Substitutions in a nanobody directed at a GNAT family acetyltransferase

The target was an acetyltransferase of the GNAT family from Pseudomonadaceae. Its site comprised a leucine-rich helical segment near the start of the chain, together with neighbouring strands and loops.

Target sequence: MPADIHQLTPLLYPLANRFYRQHQRGTKVGRQHLVWVGKKHDLIVSALCLTPISHGHWLTSLLVAPSHRRLGLAAMLLKHIRHEYAGPIWLFCAPELRPLYEQTGYRVASELPESLQDKLLRYRRHKTLIALINSPPV

Starting nanobody sequence: EVQLVESGGGLVQPGRSLTLSCAASGSTKGFNQMGWYRQAPGKQRELVAAIDSSLSNEADSVKGRFTISRDNAKNSIYLQMNSLRPEDTALYYCARNRPGSPNKLYWGQGTQVTVSS

Predicted starting complex, target first:
Amino acid sequence: MPADIHQLTPLLYPLANRFYRQHQRGTKVGRQHLVWVGKKHDLIVSALCLTPISHGHWLTSLLVAPSHRRLGLAAMLLKHIRHEYAGPIWLFCAPELRPLYEQTGYRVASELPESLQDKLLRYRRHKTLIALINSPPV
Amino acid sequence: EVQLVESGGGLVQPGRSLTLSCAASGSTKGFNQMGWYRQAPGKQRELVAAIDSSLSNEADSVKGRFTISRDNAKNSIYLQMNSLRPEDTALYYCARNRPGSPNKLYWGQGTQVTVSS
Repeated sequence: MPADIHQLTPLLYPLANRFYRQHQRGTKVGRQHLVWVGKKHDLIVSALCLTPISHGHWLTSLLVAPSHRRLGLAAMLLKHIRHEYAGPIWLFCAPELRPLYEQTGYRVASELPESLQDKLLRYRRHKTLIALINSPPV
Repeated sequence: EVQLVESGGGLVQPGRSLTLSCAASGSTKGFNQMGWYRQAPGKQRELVAAIDSSLSNEADSVKGRFTISRDNAKNSIYLQMNSLRPEDTALYYCARNRPGSPNKLYWGQGTQVTVSS
């Protein structure tokens, strides 16, 4: 059963914040974010955030409700936003999640915008993270 | 440009009900998210409720008493306010997303709700 995917605006950001809080995520969406969600039966079951940066977007806070995992919902959301935005999309993830992102067109990023490089270095002080990019061929 | 026209405010006694309406003119393509904010004197404007084609939310402070709904044919939203309390006294504003700038809103002029004996 496919999820209905669309973008929220600040009017409905409280629903995204509730979704993240319900699943013990510290994400708080705000004005800097573009928020995309998947819905089933009028409930949010997946979400991610994009922050415009450089000539592309930084993807954070991808979450699929535990009760709806293994239904391809993460891949559906990732594929949708690939089509919505023309520029590169960067993200950081734990190495074990790399196969998920590679299946939707991500690969290891060889270079990052300076602001993302700085963030990655800070985060790596406490976590094992890799940086991935999805950019269509020229 | 989009115009938002609120109606239905007034003076009512505690425990009574009111229904606010907001009609949007210049309905356009793109996602159509609308909602209600309120501002009491000396307070910051706060989000009360919002709705799109399939999702709705009411703030915790009014959940169970206020319900947002929409009528797509009339390009309108409504706020059903039950069990009104003096602390609900405020100027209530309709808001709508701006296509092309999703984090910016159009605002109505507001409709006053006063809950008093």

Residues were numbered sequentially along each chain, without an antibody scheme. All structures and binding effects were computed rather than measured, and could be mistaken. Each trial was compared with the parent, the best design up to that point.

In the first trial, D52G and N57Y in CDR2 were predicted to render the binder more potent. Asn57 had touched target Leu15 and hydrogen-bonded to Arg18, whereas Tyr57 lay against Pro14, Leu15 and Arg18, a largely nonpolar surface suited to a ring. Gly52 gave up most of the aspartate's contact with target Leu12. Neither substitution could be credited alone, and both entered the parent.

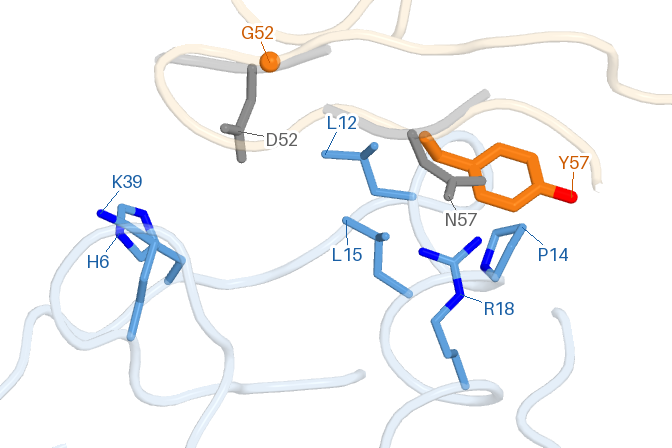
D52G and N57Y, with old side chains gray and new ones orange, beside target His6, Leu12, Pro14, Leu15, Arg18 and Lys39 in blue. The close-ups each come from a single predicted structure, whose polar contacts are dashed; the discussion ignores those that don't recur across predictions.

G30S in CDR1 left the modelled hold on the target about as it was. Neither glycine nor serine made lasting contact, so the added hydroxyl apparently had no partner.

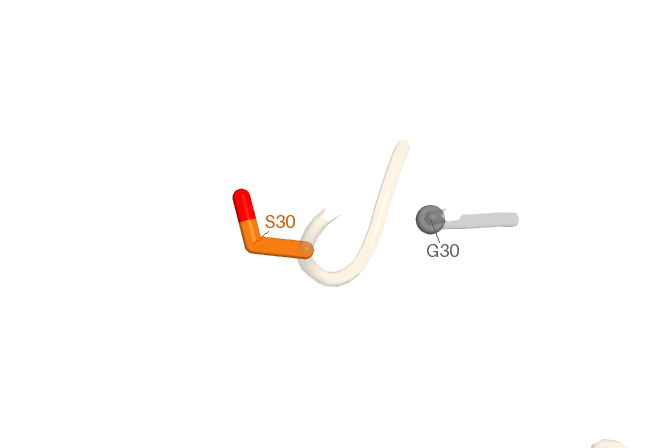
G30S, with no target residue near enough to be drawn.

The predicted effect of L55G in CDR2 was much weaker binding. Leu55 had rested against target Leu15 and Lys39, which glycine only grazed. Binder Ser54 gained contacts with target His6 and Lys39, but these seemingly could not replace the hydrophobic side chain.

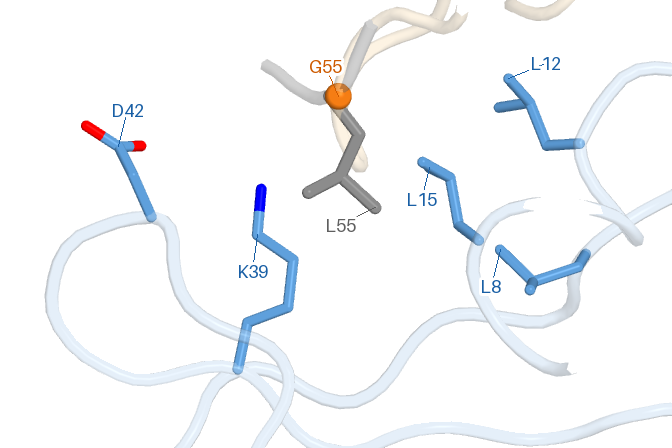
L55G beside target Leu8, Leu12, Leu15, Lys39 and Asp42.

Together, Q33H and M34W in CDR1 were predicted to make the binder far less potent. Gln33 had hydrogen-bonded to both the backbone and side chain of target Thr9, and histidine lost the backbone bond. Trp34, like methionine, scarcely reached target Leu11, although its bulk may have disturbed the nanobody's core. Either substitution could have been responsible.

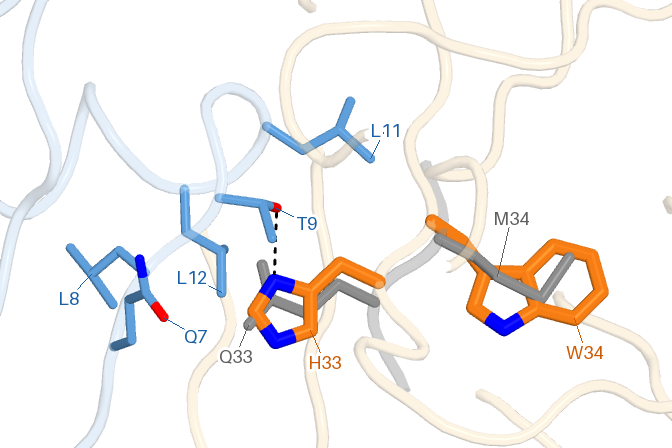
Q33H and M34W beside target Gln7, Leu8, Thr9, Leu11 and Leu12.

Y57L left the computed hold far looser than the parent's. Leucine still met target Pro14 and Leu15 and added Leu12, but no longer reached Arg18. Hydrophobicity alone thus appeared insufficient to replace the broad tyrosine ring.

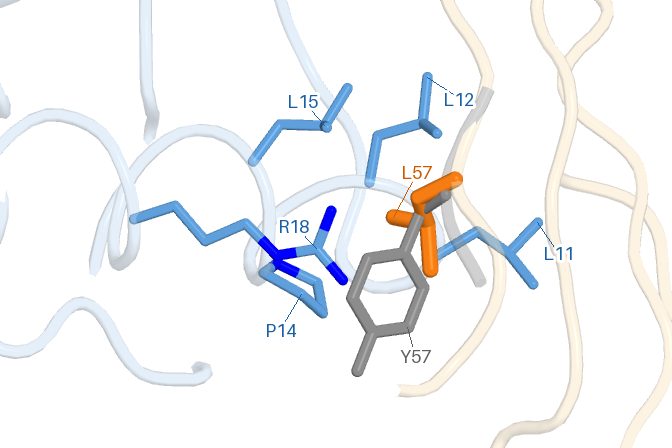
Y57L beside target Leu11, Leu12, Pro14, Leu15 and Arg18.

The expected effect of A50L in CDR2 was much weaker binding. Ala50 had sat directly against target Leu11. The variant could not be placed reliably on the target, so its contacts were unknown, but leucine plausibly overfilled a space suited to a methyl group.

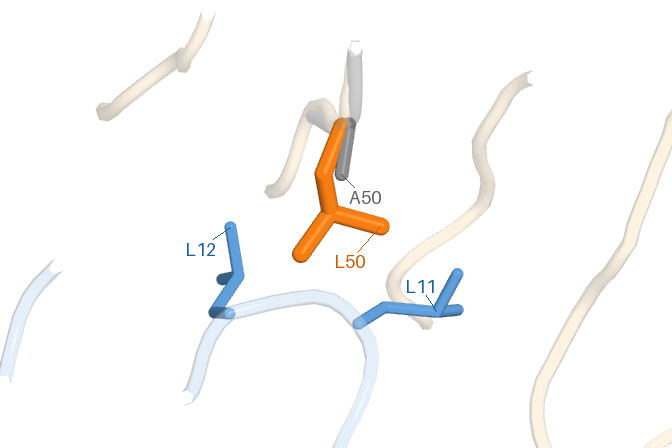
A50L superimposed on the parent's pose, beside target Leu11 and Leu12.

N97D in CDR3 rendered the binder far less potent in the prediction. Aspartate kept the asparagine's contact with target Thr9 and even added a hydrogen bond, so the contacts did not explain the loss. One possibility was the cost of partly burying a charge.

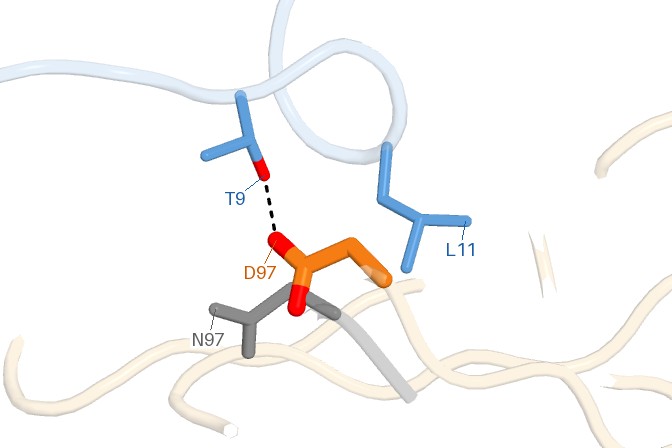
N97D beside target Thr9 and Leu11.

Q33E, combined with N103T in CDR3, loosened the predicted hold. Glu33 preserved the hydrogen bonds to target Thr9 but brought a charge against Leu11 and Leu12. Thr103 still touched target Arg31, without the backbone-mediated hydrogen bonds of Asn103. This trial could not separate the two effects.

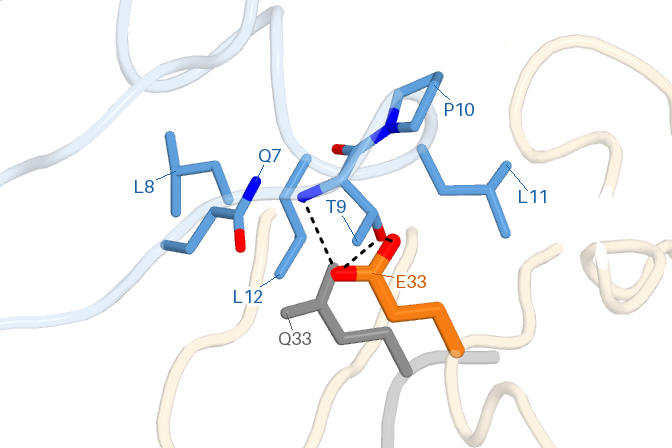
Q33E beside target Gln7, Leu8, Thr9, Pro10, Leu11 and Leu12.

The computed effect of N103Y was weaker binding. Tyrosine stayed against target Arg31 but lost the asparagine's hydrogen bonds to it, and the large ring may have been difficult to accommodate.

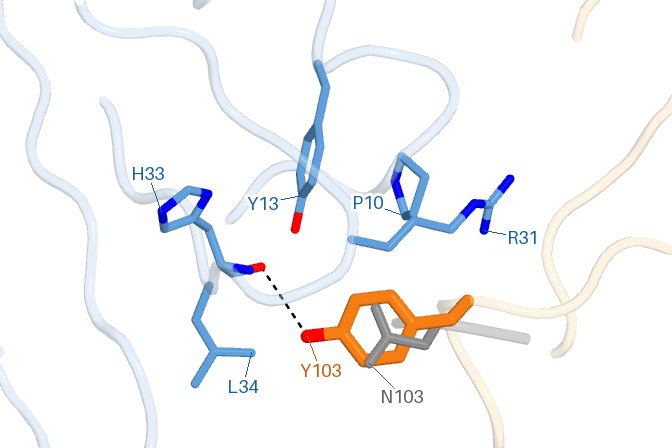
N103Y beside target Pro10, Tyr13, Arg31, His33 and Leu34.

N103S was predicted to leave the binder about as potent as the parent. Serine also lost those hydrogen bonds and only brushed target Pro10 and Arg31. The bonds therefore seemed dispensable, making bulk the likelier problem with tyrosine. The parent retained Asn103.

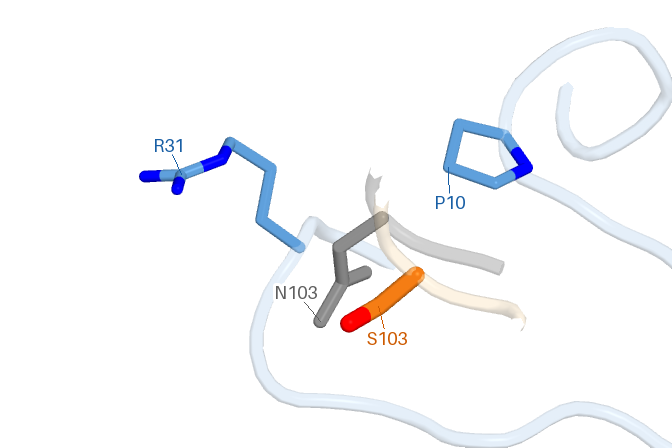
N103S beside target Pro10 and Arg31.

L105E in CDR3 tightened the modelled hold. Leucine had leaned on target Leu11, whereas glutamate formed a salt bridge with target Arg31. Pairing opposite charges probably outweighed the lost nonpolar contact, since other binder residues still covered Leu11. Glu105 was carried forward.

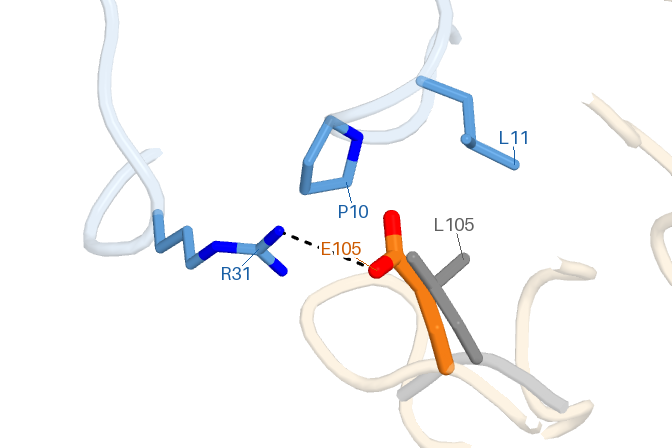
L105E beside target Pro10, Leu11 and Arg31.

With Y57I, binding was expected to become much weaker. Isoleucine touched target Pro14, Leu15 and Arg18 just as tyrosine had, although binder Leu47 lost contact with target Leu11 and binder Asn103 lost a hydrogen bond to target Tyr13. Taken with Y57L, this suggested that the shape of the ring mattered more than simply reaching Arg18.

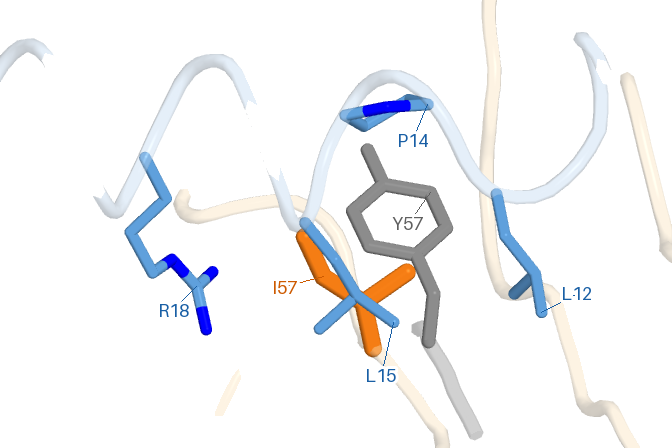
Y57I beside target Leu12, Pro14, Leu15 and Arg18.

N103D lowered the binder's predicted potency. In this parent, Asn103 touched target Pro10 and hydrogen-bonded to Tyr13 and Arg31, while aspartate made only glancing contact with Pro10 and Arg31. Because serine had earlier shed bonds without evident cost, the negative charge, perhaps unwelcome near binder Glu105, was a plausible cause.

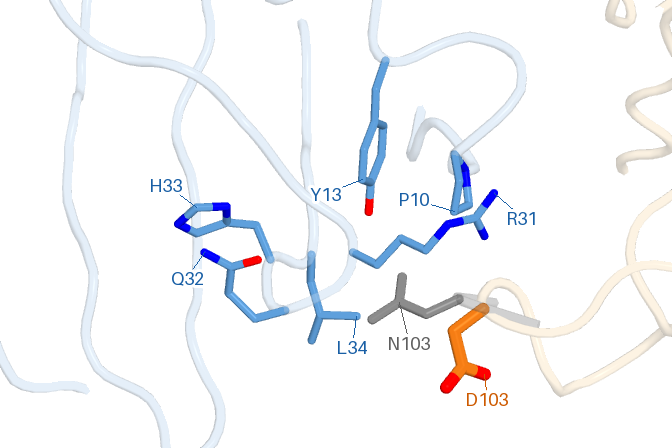
N103D beside target Pro10, Tyr13, Arg31, Gln32, His33 and Leu34.

N103T alone left the computed hold essentially unchanged and was not adopted. Threonine kept the contact with target Pro10 and a backbone hydrogen bond to Arg31, but lost the bond to Tyr13. This tolerance pointed to Q33E as the liability in the earlier pair, although the parent had since acquired Glu105.

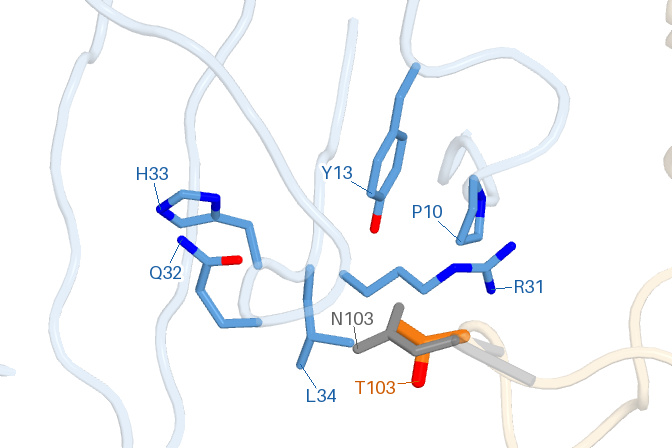
N103T beside target Pro10, Tyr13, Arg31, Gln32, His33 and Leu34.

After I51V in CDR2, binding was expected to be neither appreciably stronger nor weaker. Both side chains scarcely met target Leu12, so shortening this one presumably mattered little to the interface. Ile51 remained.

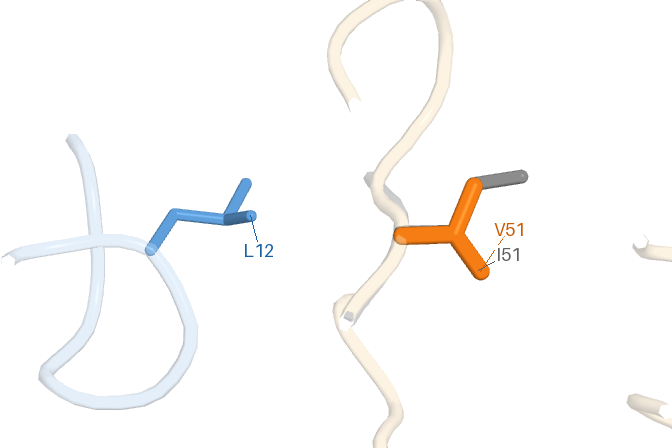
I51V beside target Leu12.

N97G was predicted to render the binder more potent. Glycine gave up most of the asparagine's contact with target Thr9, but binder Pro99 now lay against target Gln7 and Thr9, and the backbone of binder Gly100 hydrogen-bonded to Gln7. Binder Asn103 meanwhile lost its hydrogen bonds to target Arg31. Removing the side chain may have let CDR3 settle against the target in a way that neither asparagine nor aspartate allowed. This variant became the parent.

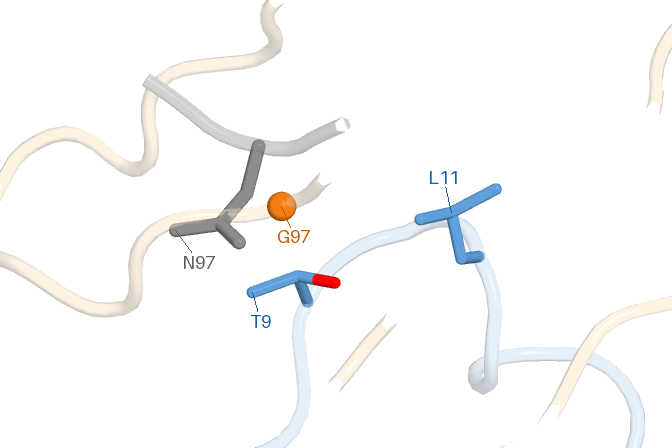
N97G beside target Thr9 and Leu11.

T28N in CDR1 and R98V in CDR3 together left the predicted hold much as it was. Position 28 made no persistent contact before or after, and position 98 only skimmed target Thr9. Elsewhere in CDR3, Pro102 gained contacts with target Pro10 and Arg31, while its neighbours lost contacts with target Gln7 and His57. These shifts may have cancelled, and neither substitution was kept.

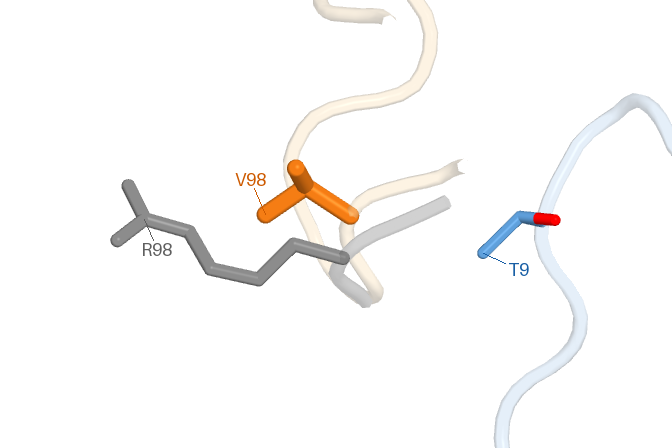
R98V beside target Thr9.

The predicted effect of S53H in CDR2 was binding of about the same strength. Serine had hydrogen-bonded to target Lys39, whereas histidine rested against target His6 and hydrogen-bonded to it. The exchange appeared roughly even, and Ser53 stayed.

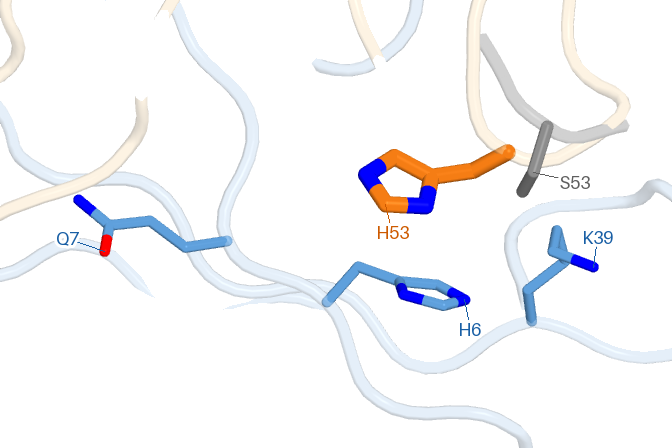
S53H beside target His6, Gln7 and Lys39.

The best design overall carried D52G, N57Y, N97G and L105E. It was predicted to bind far more strongly than the starting nanobody, through a confidently modelled interface.

Final sequence: EVQLVESGGGLVQPGRSLTLSCAASGSTKGFNQMGWYRQAPGKQRELVAAIGSSLSYEADSVKGRFTISRDNAKNSIYLQMNSLRPEDTALYYCARGRPGSPNKEYWGQGTQVTVSS

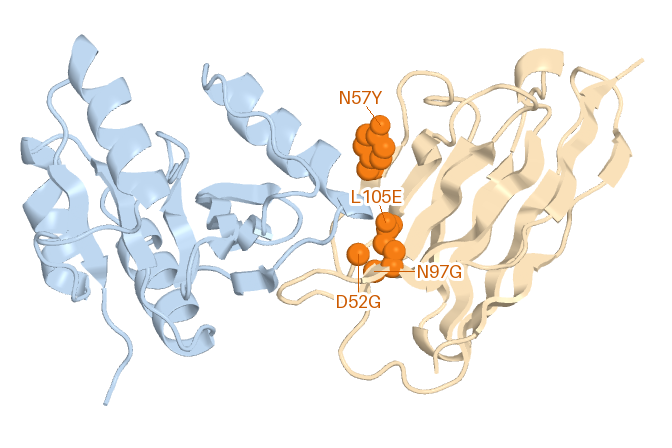
The final complex, with the target pale blue, the binder pale orange and the side chains that differ from the start as orange spheres.

Taken together, the predictions favored a binder that covered the target's nonpolar helix with closely fitted side chains: an aromatic Tyr57 over target Pro14 and Leu15, a hydrophobic Leu55 against target Leu15, Lys39 and Ile44, and a small Ala50 on target Leu11, supported by framework Tyr37 and Leu47. Gly52 accompanied Tyr57 but was never assessed alone. Around this patch, they favored a neutral Gln33 hydrogen-bonding to target Gln7 and Thr9, an acidic Glu105 opposite target Arg31, and glycine at binder position 97, which appeared to bring CDR3 against target Gln7. Binder position 103 accepted small, neutral polar residues.

The predictions argued against bulk at binder position 50, loss of the side chain at 55, leucine or isoleucine at 57, aspartate at 97 or 103, and tyrosine at 103. Replacing Gln33 also looked unfavorable, although that inference rested on paired substitutions.